The surface that the binder covered on HicA, the toxin of a bacterial toxin-antitoxin system, spanned a helix and neighboring strands and loops. It presented several acidic side chains beside a patch of aromatic and aliphatic ones. The binder was an antibody Fv.

Target sequence: MSARKHRHTLETIFAHPVSTNLDWKAVEHLVEYLGFEIEITKNNHAKIKAEDGSEVVVILPHHGSAIQSKDEVMKLRHFLEAQGIAPDSFEK

Starting design: VH: QVQLVQSGAEVKKPGASVKVSCKASGYTFTNHGIHWVRQAPGQGLEWMGYIYPDNGYTKYNEKFRGKATMTSDTSASTAYMELSSLRSDDTAVYYCARKRRLGSPPAYWGQGTTVTVSS VL: DIVMTQSPSTLSASVGDRVTITCKASQDIYDILAWYQQKPGKAPKLLISDADDLESGVPSRFSGSGSGTEFTLTISSLQPDDFATYFCQQNTPKSLTFGQGTKLEIK

Computed backbone of the complex, before any changes:
């Protein structure tokens, strides 16, 4: 069941034009499903770390559930691209 | 096709060290982490940590930090796990394992290496 | 650390029975749960990933369900080959933790 939900989240992350309404709870689930660690820091930053030790920091909104910054969505997209993740990664 | 073949059983005295090997084949060794899992006699499974061979990055279960050292030799497609200062309660079967793909649980397992620590 | 608690610890059943093994997580793990079968002297064998995704080559009498903190493994019609110990394993990112195991004994 998770594969279709995670594909939808990936499609949102990879959308053109860049999404300004990316649900953080969905991203959190996707990231943990992919086996990446998440640590929320004091300044409401999410540190996401891959198994190879590489990491990205995404700034979370203080209010609401959605990431609205194009820059933060692009940081997450580039991290996932570097890990070989694409929208169809879960269909199989 | 993916295979993980481990070194043979070891019998050691307390205070010694042991280094278990896990030779990988059937895939690009540097593209996947190697996880280590132990199973004491009659007990459940306990995750020890992993090494990512491409860059040597390791993550340890804190219980095993200082006890276990994980390394790899990319030219030999082999991961290693060394246990130091062995005690009788380190007696267990030690498995190496690899995930099928990013985000999956460990699906490919070595045959296990029995380490026996006795005086 | 996420603690995985299995029940029962030992289960006795007859060939043809429907058996259910449960696994509880100490916190929400979504559906990121695996089930393994282990026979004496052998490495664990992955049966189910993501709570309900049957691994290729695993008989269809095995099924999994659940999400959040409570999960089940069901064997719909127990066969002699199913005598083994079963483990659940959470696969969320900070560490992998296993349940303590359920030994399935065939009468």
């Amino acid at each position: 069941m998770s594969a279709r939900k995670h594909r939808h989240t990936l499609e949102t992350i990879f959308a053109h034009p860049v999404s300004t309404n990316l649900d953080w709870k969905a991203v959190e689930h996707l990231v943990e499903y992919l086996g990446f660690e998440i640590e929320i820091t004091k300044n409401n930053h999410a540190k996401i770390k891959a198994e190879d030790g590489s990491e990205v920091v995404v700034i979370l909104p203080h209010h609401g559930s959605a990431i609205q910054s194009k820059d933060e969505v692009m940081k997450l997209r580039h991290f996932l691209e570097a890990q070989g993740i694409a929208p169809d990664s879960f269909e199989k | 096709q993916v295979q993980l073949v481990q070194s043979g059983a070891e019998v050691k005295k307390p205070g010694a060290s042991v280094k278990v090997s896990c030779k990988a084949s059937g895939y690009t060794f540097t593209n996947h982490g190697i996880h280590w899992v132990r199973q004491a006699p009659g007990q459940g499974l306990e995750w020890m940590g992993y090494i990512y061979p491409d860059n040597g990055y390791t993550k340890y279960n804190e219980k095993f930090r200082g006890k276990a050292t994980m390394t790899s030799d990319t030219s030999a497609s082999t991961a290693y796990m060394e246990l130091s200062s062995l005690r009788s309660d380190d007696t267990a079967v030690y498995y190496c394992a690899r995930k099928r793909r990013l985000g999956s649980p460990p699906a490919y397992w070595g045959q296990g290496t029995t380490v026996t620590v006795s005086s | 650390d996420i603690v995985m608690t299995q029940s029962p610890s030992t289960l006795s059943a007859s060939v043809g029975d429907r058996v259910t093994i449960t696994c509880k997580a100490s916190q929400d793990i979504y559906d990121i749960l695996a089930w393994y079968q282990q026979k004496p002297g052998k490495a664990p064998k992955l049966l189910i990933s993501d709570a309900d995704d049957l691994e290729s080559g695993v008989p269809s009498r095995f099924s999994g369900s659940g999400s959040g903190t409570e999960f089940t493994l069901t064997i719909s019609s127990l066969q002699p080959d199913d005598f083994a110990t079963y483990f659940c394993q959470q696969n969320t990112p900070k560490s992998l933790t296993f349940g303590q195991g359920t030994k399935l004994e065939i009468k």

Numbering is sequential along each chain; binder residues carry VH or VL, and all others belong to the target. At the start, VH Tyr50, VH Tyr52, VH Asn55 and VH Tyr57 held the loop from Glu51 to Gly53, while VH Lys59 and VH Lys99 formed salt bridges with Glu37 and Glu51, respectively. VH Leu102 lay against Phe36 and Ile85, and VL covered the helix bearing His29, Glu32 and Tyr33. All structures and shifts in binding described here were predicted by computation, and none was observed experimentally.

## Mutant 1: VL I32K

Judged against the starting design, VL I32K conferred no appreciable change in predicted binding. The isoleucine had rested against Glu32 and Tyr33. Lysine stayed on Tyr33 and hydrogen-bonded to its backbone, but left Glu32, and packing was also lost between VH Leu102 and Ile85 and between VL Asp50 and Tyr33. Gains and losses may have cancelled, and the starting design remained the running best.

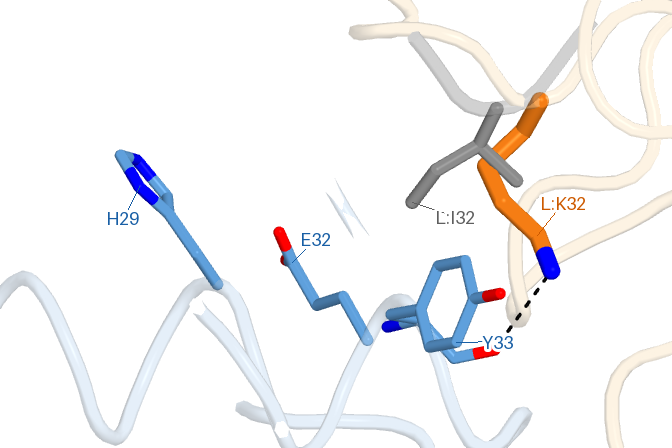
VL I32K is shown with the old side chain in gray, the new one in orange, and target His29, Glu32 and Tyr33 in blue. Dashes in these pictures mark polar contacts in a single prediction; the text follows the consensus of the predictions, so the two can differ.

## Mutant 2: VL P93G

The main finding for VL P93G was that it greatly strengthened the predicted interaction. This CDR-L3 proline had lain against Glu32, Gly35, Phe36 and Glu37, whereas glycine made a backbone hydrogen bond to Glu32. VL Tyr30 also settled against Glu32, although VH Gly103 lost its backbone bond with Leu34. Glycine has the amide hydrogen and flexibility that proline lacks, which may have let the loop fit the helix better. This mutant became the running best.

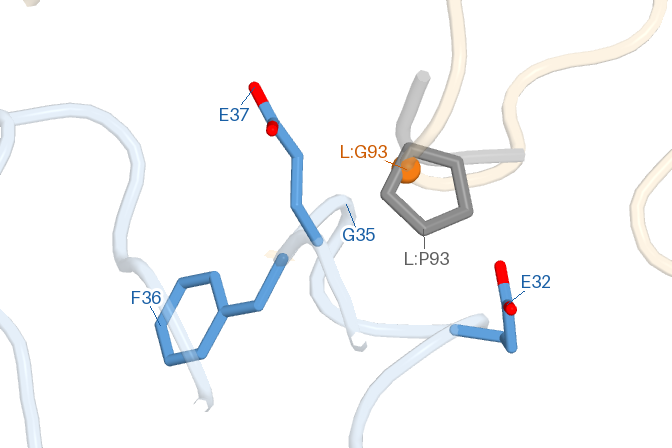
VL P93G is shown beside target Glu32, Gly35, Phe36 and Glu37.

## Mutant 3: VH R101Y/VL Y30R

Modelled binding after VH R101Y/VL Y30R was far worse than that of the running best. VH Arg101 had made no stable contact, and its replacement only grazed target Lys92. VL Arg30 stayed against His29 and exchanged the tyrosine's packing on Glu32 for a salt bridge, while the bond from VL Gly93 to Glu32 disappeared. The new charge pair apparently did not compensate, but neither change could be blamed alone, and both were dropped.

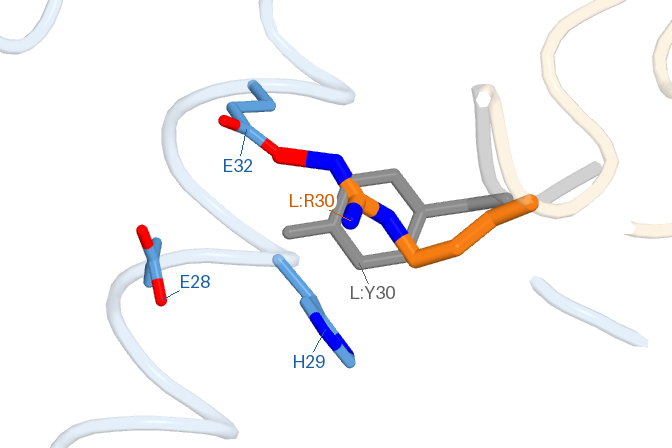
VL Y30R is shown beside target Glu28, His29 and Glu32.

## Mutant 4: VL K94P

The model estimated that VL K94P sharply diminished binding. The lysine had no persistent contact with the target, and the mutant could not be placed reliably, so contacts did not explain the loss. Proline may have restricted CDR-L3 unfavorably in this particular sequence context. The running best was retained.

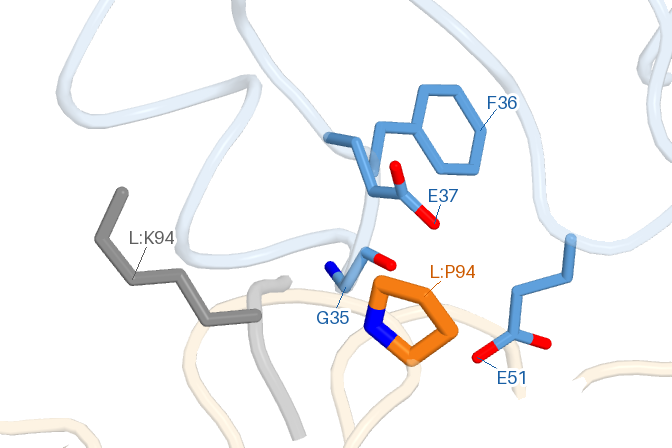
VL K94P is laid onto the earlier design's pose, beside target Gly35, Phe36, Glu37 and Glu51.

## Mutant 5: VH Y57K/G103Y

When binding was computed for VH Y57K/G103Y, the result was a large loss relative to the running best. VH Tyr57 had covered Asp52 and Gly53, and the backbone of VH Gly103 had bonded to Tyr33. No dependable structure of the complex emerged. Removing a ring from CDR-H2, crowding CDR-H3, or both could have been responsible, and neither change was kept.

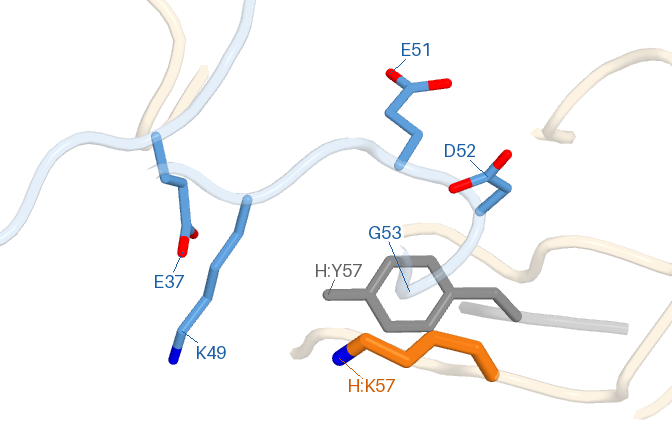
VH Y57K is shown beside target Glu37, Lys49, Glu51, Asp52 and Gly53.

## Mutant 6: VL Y30A

Compared with the running best, VL Y30A conferred much weaker predicted binding. The CDR-L1 tyrosine had lain across His29 and Glu32, but alanine made no lasting contact, and VL Gly93 again lost its bond to Glu32. This single change suggested that the ring both covered the helix and helped seat the adjacent loop. The tyrosine stayed.

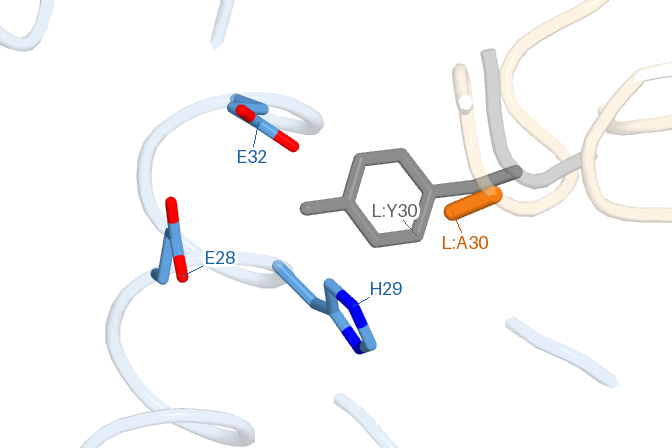
VL Y30A is shown beside target Glu28, His29 and Glu32.

## Mutant 7: VL D50M/T92N

The essential point about VL D50M/T92N was that it left the modelled interaction about as strong as before. In CDR-L2, methionine packed against Tyr33, which the aspartate had only brushed, while VL Asn92 remained as peripheral as the threonine. VL Lys94 gained contact with Glu37, but Glu32 lost its packing with VL Tyr30 and its bond with VL Gly93. The exchange appeared even and was not carried forward.

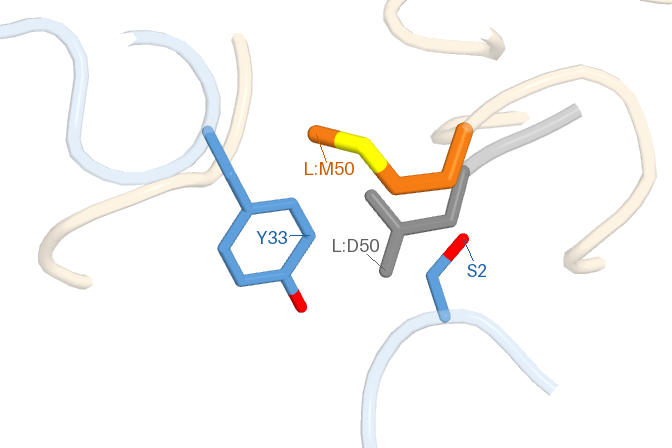
VL D50M is shown beside target Ser2 and Tyr33.

## Mutant 8: VH N55K/VL G93N

Predicted binding after VH N55K/VL G93N was worse than that of the running best. VH Asn55 had hydrogen-bonded to the Asp52 backbone, and lysine found no steady partner. VL Asn93 replaced the glycine's bond to Glu32 with packing against Glu32 and Phe36 and a bond to the Phe36 backbone, while VH Tyr57 reached Glu51. The original bonds may have been worth more than these additions, though the changes were not separated. Both were discarded.

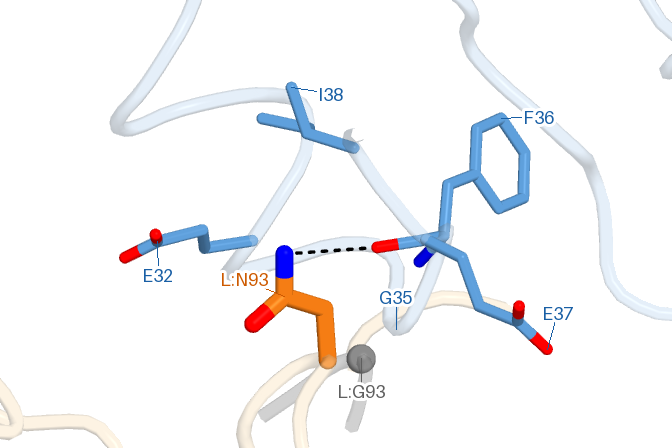
VL G93N is shown beside target Glu32, Gly35, Phe36, Glu37 and Ile38.

## Mutant 9: VH G103F/VL N91L

By the model's estimate, VH G103F/VL N91L diminished binding. Phenylalanine lay against Tyr33, Leu34 and Phe90 but lacked the glycine's backbone bond to Tyr33. VL Leu91, like the asparagine, merely skirted Glu32 and Gly35. Either side chain may have strained its loop enough to outweigh the added hydrophobic contact, and the running best stood.

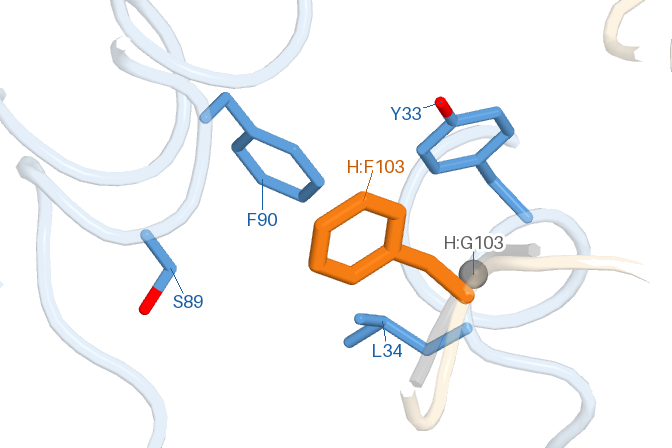
VH G103F is shown beside target Tyr33, Leu34, Ser89 and Phe90.

## Mutant 10: VH Y50F/VL I32V

For VH Y50F/VL I32V, the binding calculation returned a large loss relative to the running best. Phenylalanine still rested on Glu51 but had no hydroxyl to bond with its backbone. The shorter valine kept Tyr33 and lost Glu32, which also lost its bond with VL Gly93. VH Tyr57 gained contact with Glu51, apparently too little to offset these two small deletions, whose separate costs were unknown. Neither was adopted.

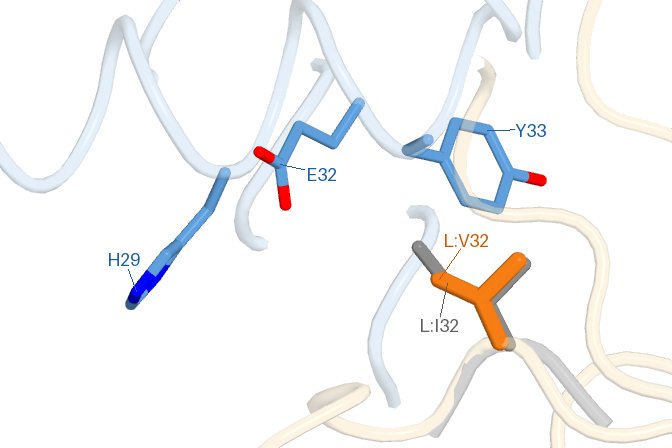
VL I32V is shown beside target His29, Glu32 and Tyr33.

## Mutant 11: VL T92F

Set against the running best, VL T92F conferred greatly diminished binding in the model. Threonine had made only glancing contact with Glu32 and Gly35, whereas phenylalanine packed against Glu32. VL Tyr30 left Glu32 and bonded to Lys25 and Glu28, and VH Gly103 regained its backbone bond with Leu34. The new ring may have displaced VL Tyr30 from a better position, although the contacts did not account for so large a loss. The change was rejected.

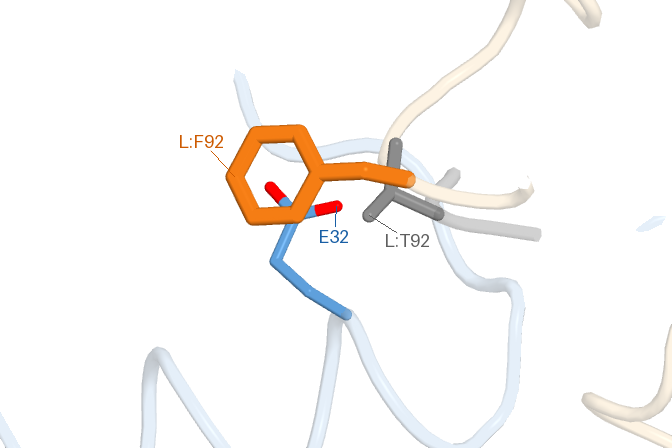
VL T92F is shown beside target Glu32.

## Mutant 12: VH G33A/VL T92K

The main finding for VH G33A/VL T92K was that it strengthened the predicted interaction. In CDR-H1, alanine reached Glu51 where glycine had made no stable contact, and VL Lys92 lay along Glu32 more closely than the threonine had. VH Arg101 now bonded to Tyr33 and rested on Phe90. Glu32 gained a hydrogen bond from VL Tyr30 but lost its packing with VL Ile32 and its bond with VL Gly93. The methyl group may have filled a gap, and lysine may have suited the acidic surroundings even without a salt bridge. The two changes entered the running best together.

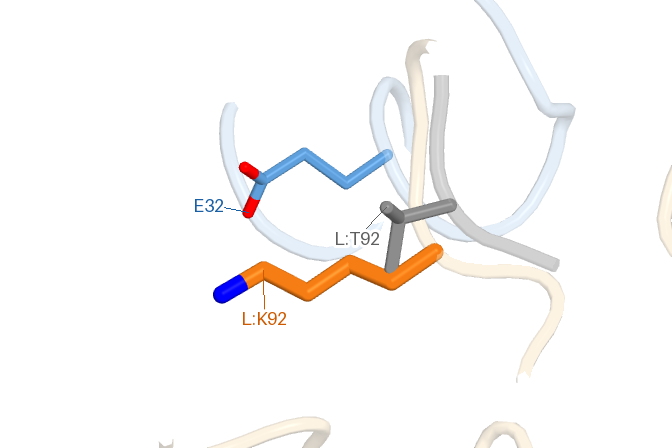
VL T92K is shown beside target Glu32.

## Mutant 13: VH Y52K/Y57S

Computed binding after VH Y52K/Y57S fell far below that of the running best. Both tyrosines had leaned on Asp52, with VH Tyr57 also covering Gly53, and the mutant's position on the target was uncertain. A flexible lysine and a small serine probably could not replace the broad surface of the paired rings, so both tyrosines were kept.

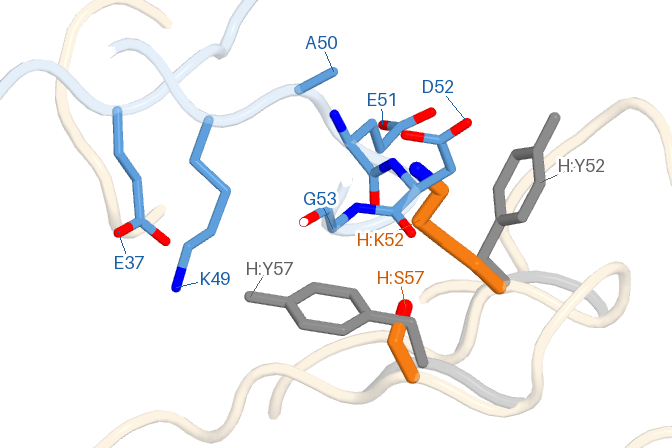
VH Y52K/Y57S is laid onto the earlier design's pose, beside target Glu37 and Lys49 through Gly53.

## Mutant 14: VL N91G/K94P

The model estimated that VL N91G/K94P boosted binding. VL Gly91 only brushed Glu32, as the asparagine had, but proline packed against Glu37, which the lysine had scarcely reached. VH Tyr57 also gained contact with Lys49. The same proline had been very costly in mutant 4, so its effect seemed to depend on context. The new glycine may have given the loop freedom to accommodate it, although VH G33A/VL T92K had also arrived in the interval. This mutant became the running best.

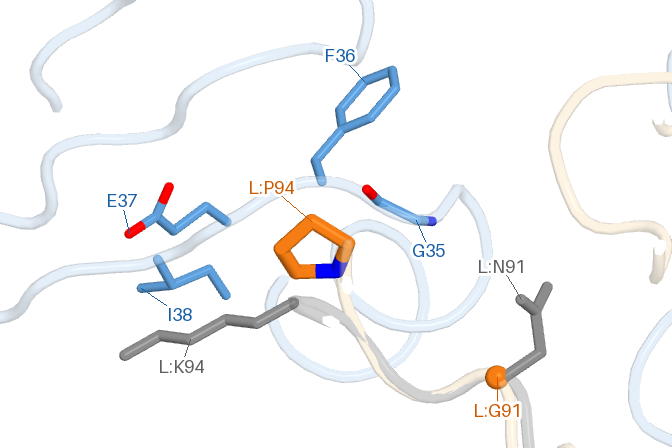
VL N91G/K94P is shown beside target Gly35, Phe36, Glu37 and Ile38.

## Mutant 15: VH Y57F

When binding was computed for VH Y57F, the result was approximate parity with the running best. Phenylalanine preserved the packing against Lys49, Asp52 and Gly53 and gave up only Glu51, which suggested that the ring mattered more than its hydroxyl. The change was not carried forward.

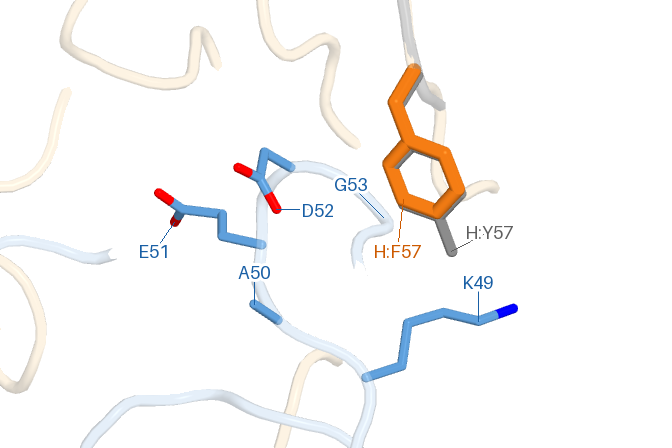
VH Y57F is shown beside target Lys49 through Gly53.

## What the target surface favored

The best design overall was mutant 14, which carried VH G33A and VL N91G/T92K/P93G/K94P. It was predicted to bind far better than the start, with a confidently modelled interface.

Final design: VH: QVQLVQSGAEVKKPGASVKVSCKASGYTFTNHAIHWVRQAPGQGLEWMGYIYPDNGYTKYNEKFRGKATMTSDTSASTAYMELSSLRSDDTAVYYCARKRRLGSPPAYWGQGTTVTVSS VL: DIVMTQSPSTLSASVGDRVTITCKASQDIYDILAWYQQKPGKAPKLLISDADDLESGVPSRFSGSGSGTEFTLTISSLQPDDFATYFCQQGKGPSLTFGQGTKLEIK

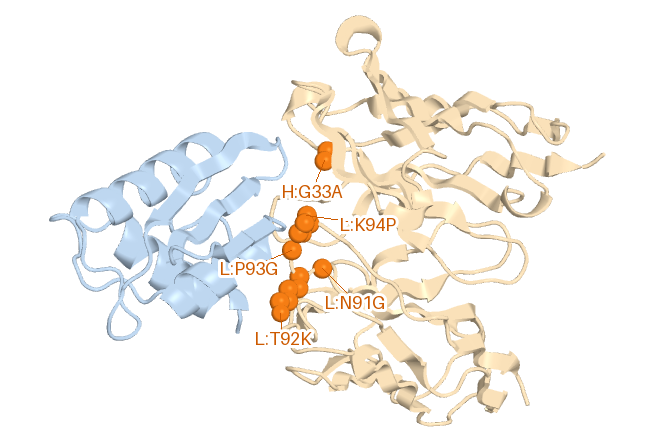
The whole final complex is shown with the target in pale blue, the binder in pale orange, and side chains that differ from the start as orange spheres.

Around the loop from Glu51 to Gly53, the predictions favored aromatic cover and hydrogen bonds to the target backbone. VH Tyr50 and VH Asn55 supplied the bonds, while VH Tyr52 and either tyrosine or phenylalanine at VH position 57 supplied the cover. VH Lys59, VH Lys99 and VL Asp53 paired with target Glu37, Glu51 and Lys92, and VH Leu102 met the hydrophobic patch, although none of these four was varied. VH Arg101 bridged Tyr33 and Phe90.

Along the helix, the clearest preferences were for tyrosine at VL position 30 and glycine at VL position 93, both bonded to Glu32 in the final model, with VL Ile32 lying on Tyr33 nearby. VH Ala33 with VL Lys92, and VL Gly91 with VL Pro94, were supported only as pairs. The predictions disfavored phenylalanine at VL position 92, VL Pro94 without its accompanying changes, and the combinations that removed CDR-H2 rings or put an aromatic side chain at VH position 103. Adding positive charge was not in itself enough on this acidic surface, and every mutant that traded an interface tyrosine for it was predicted to bind far worse.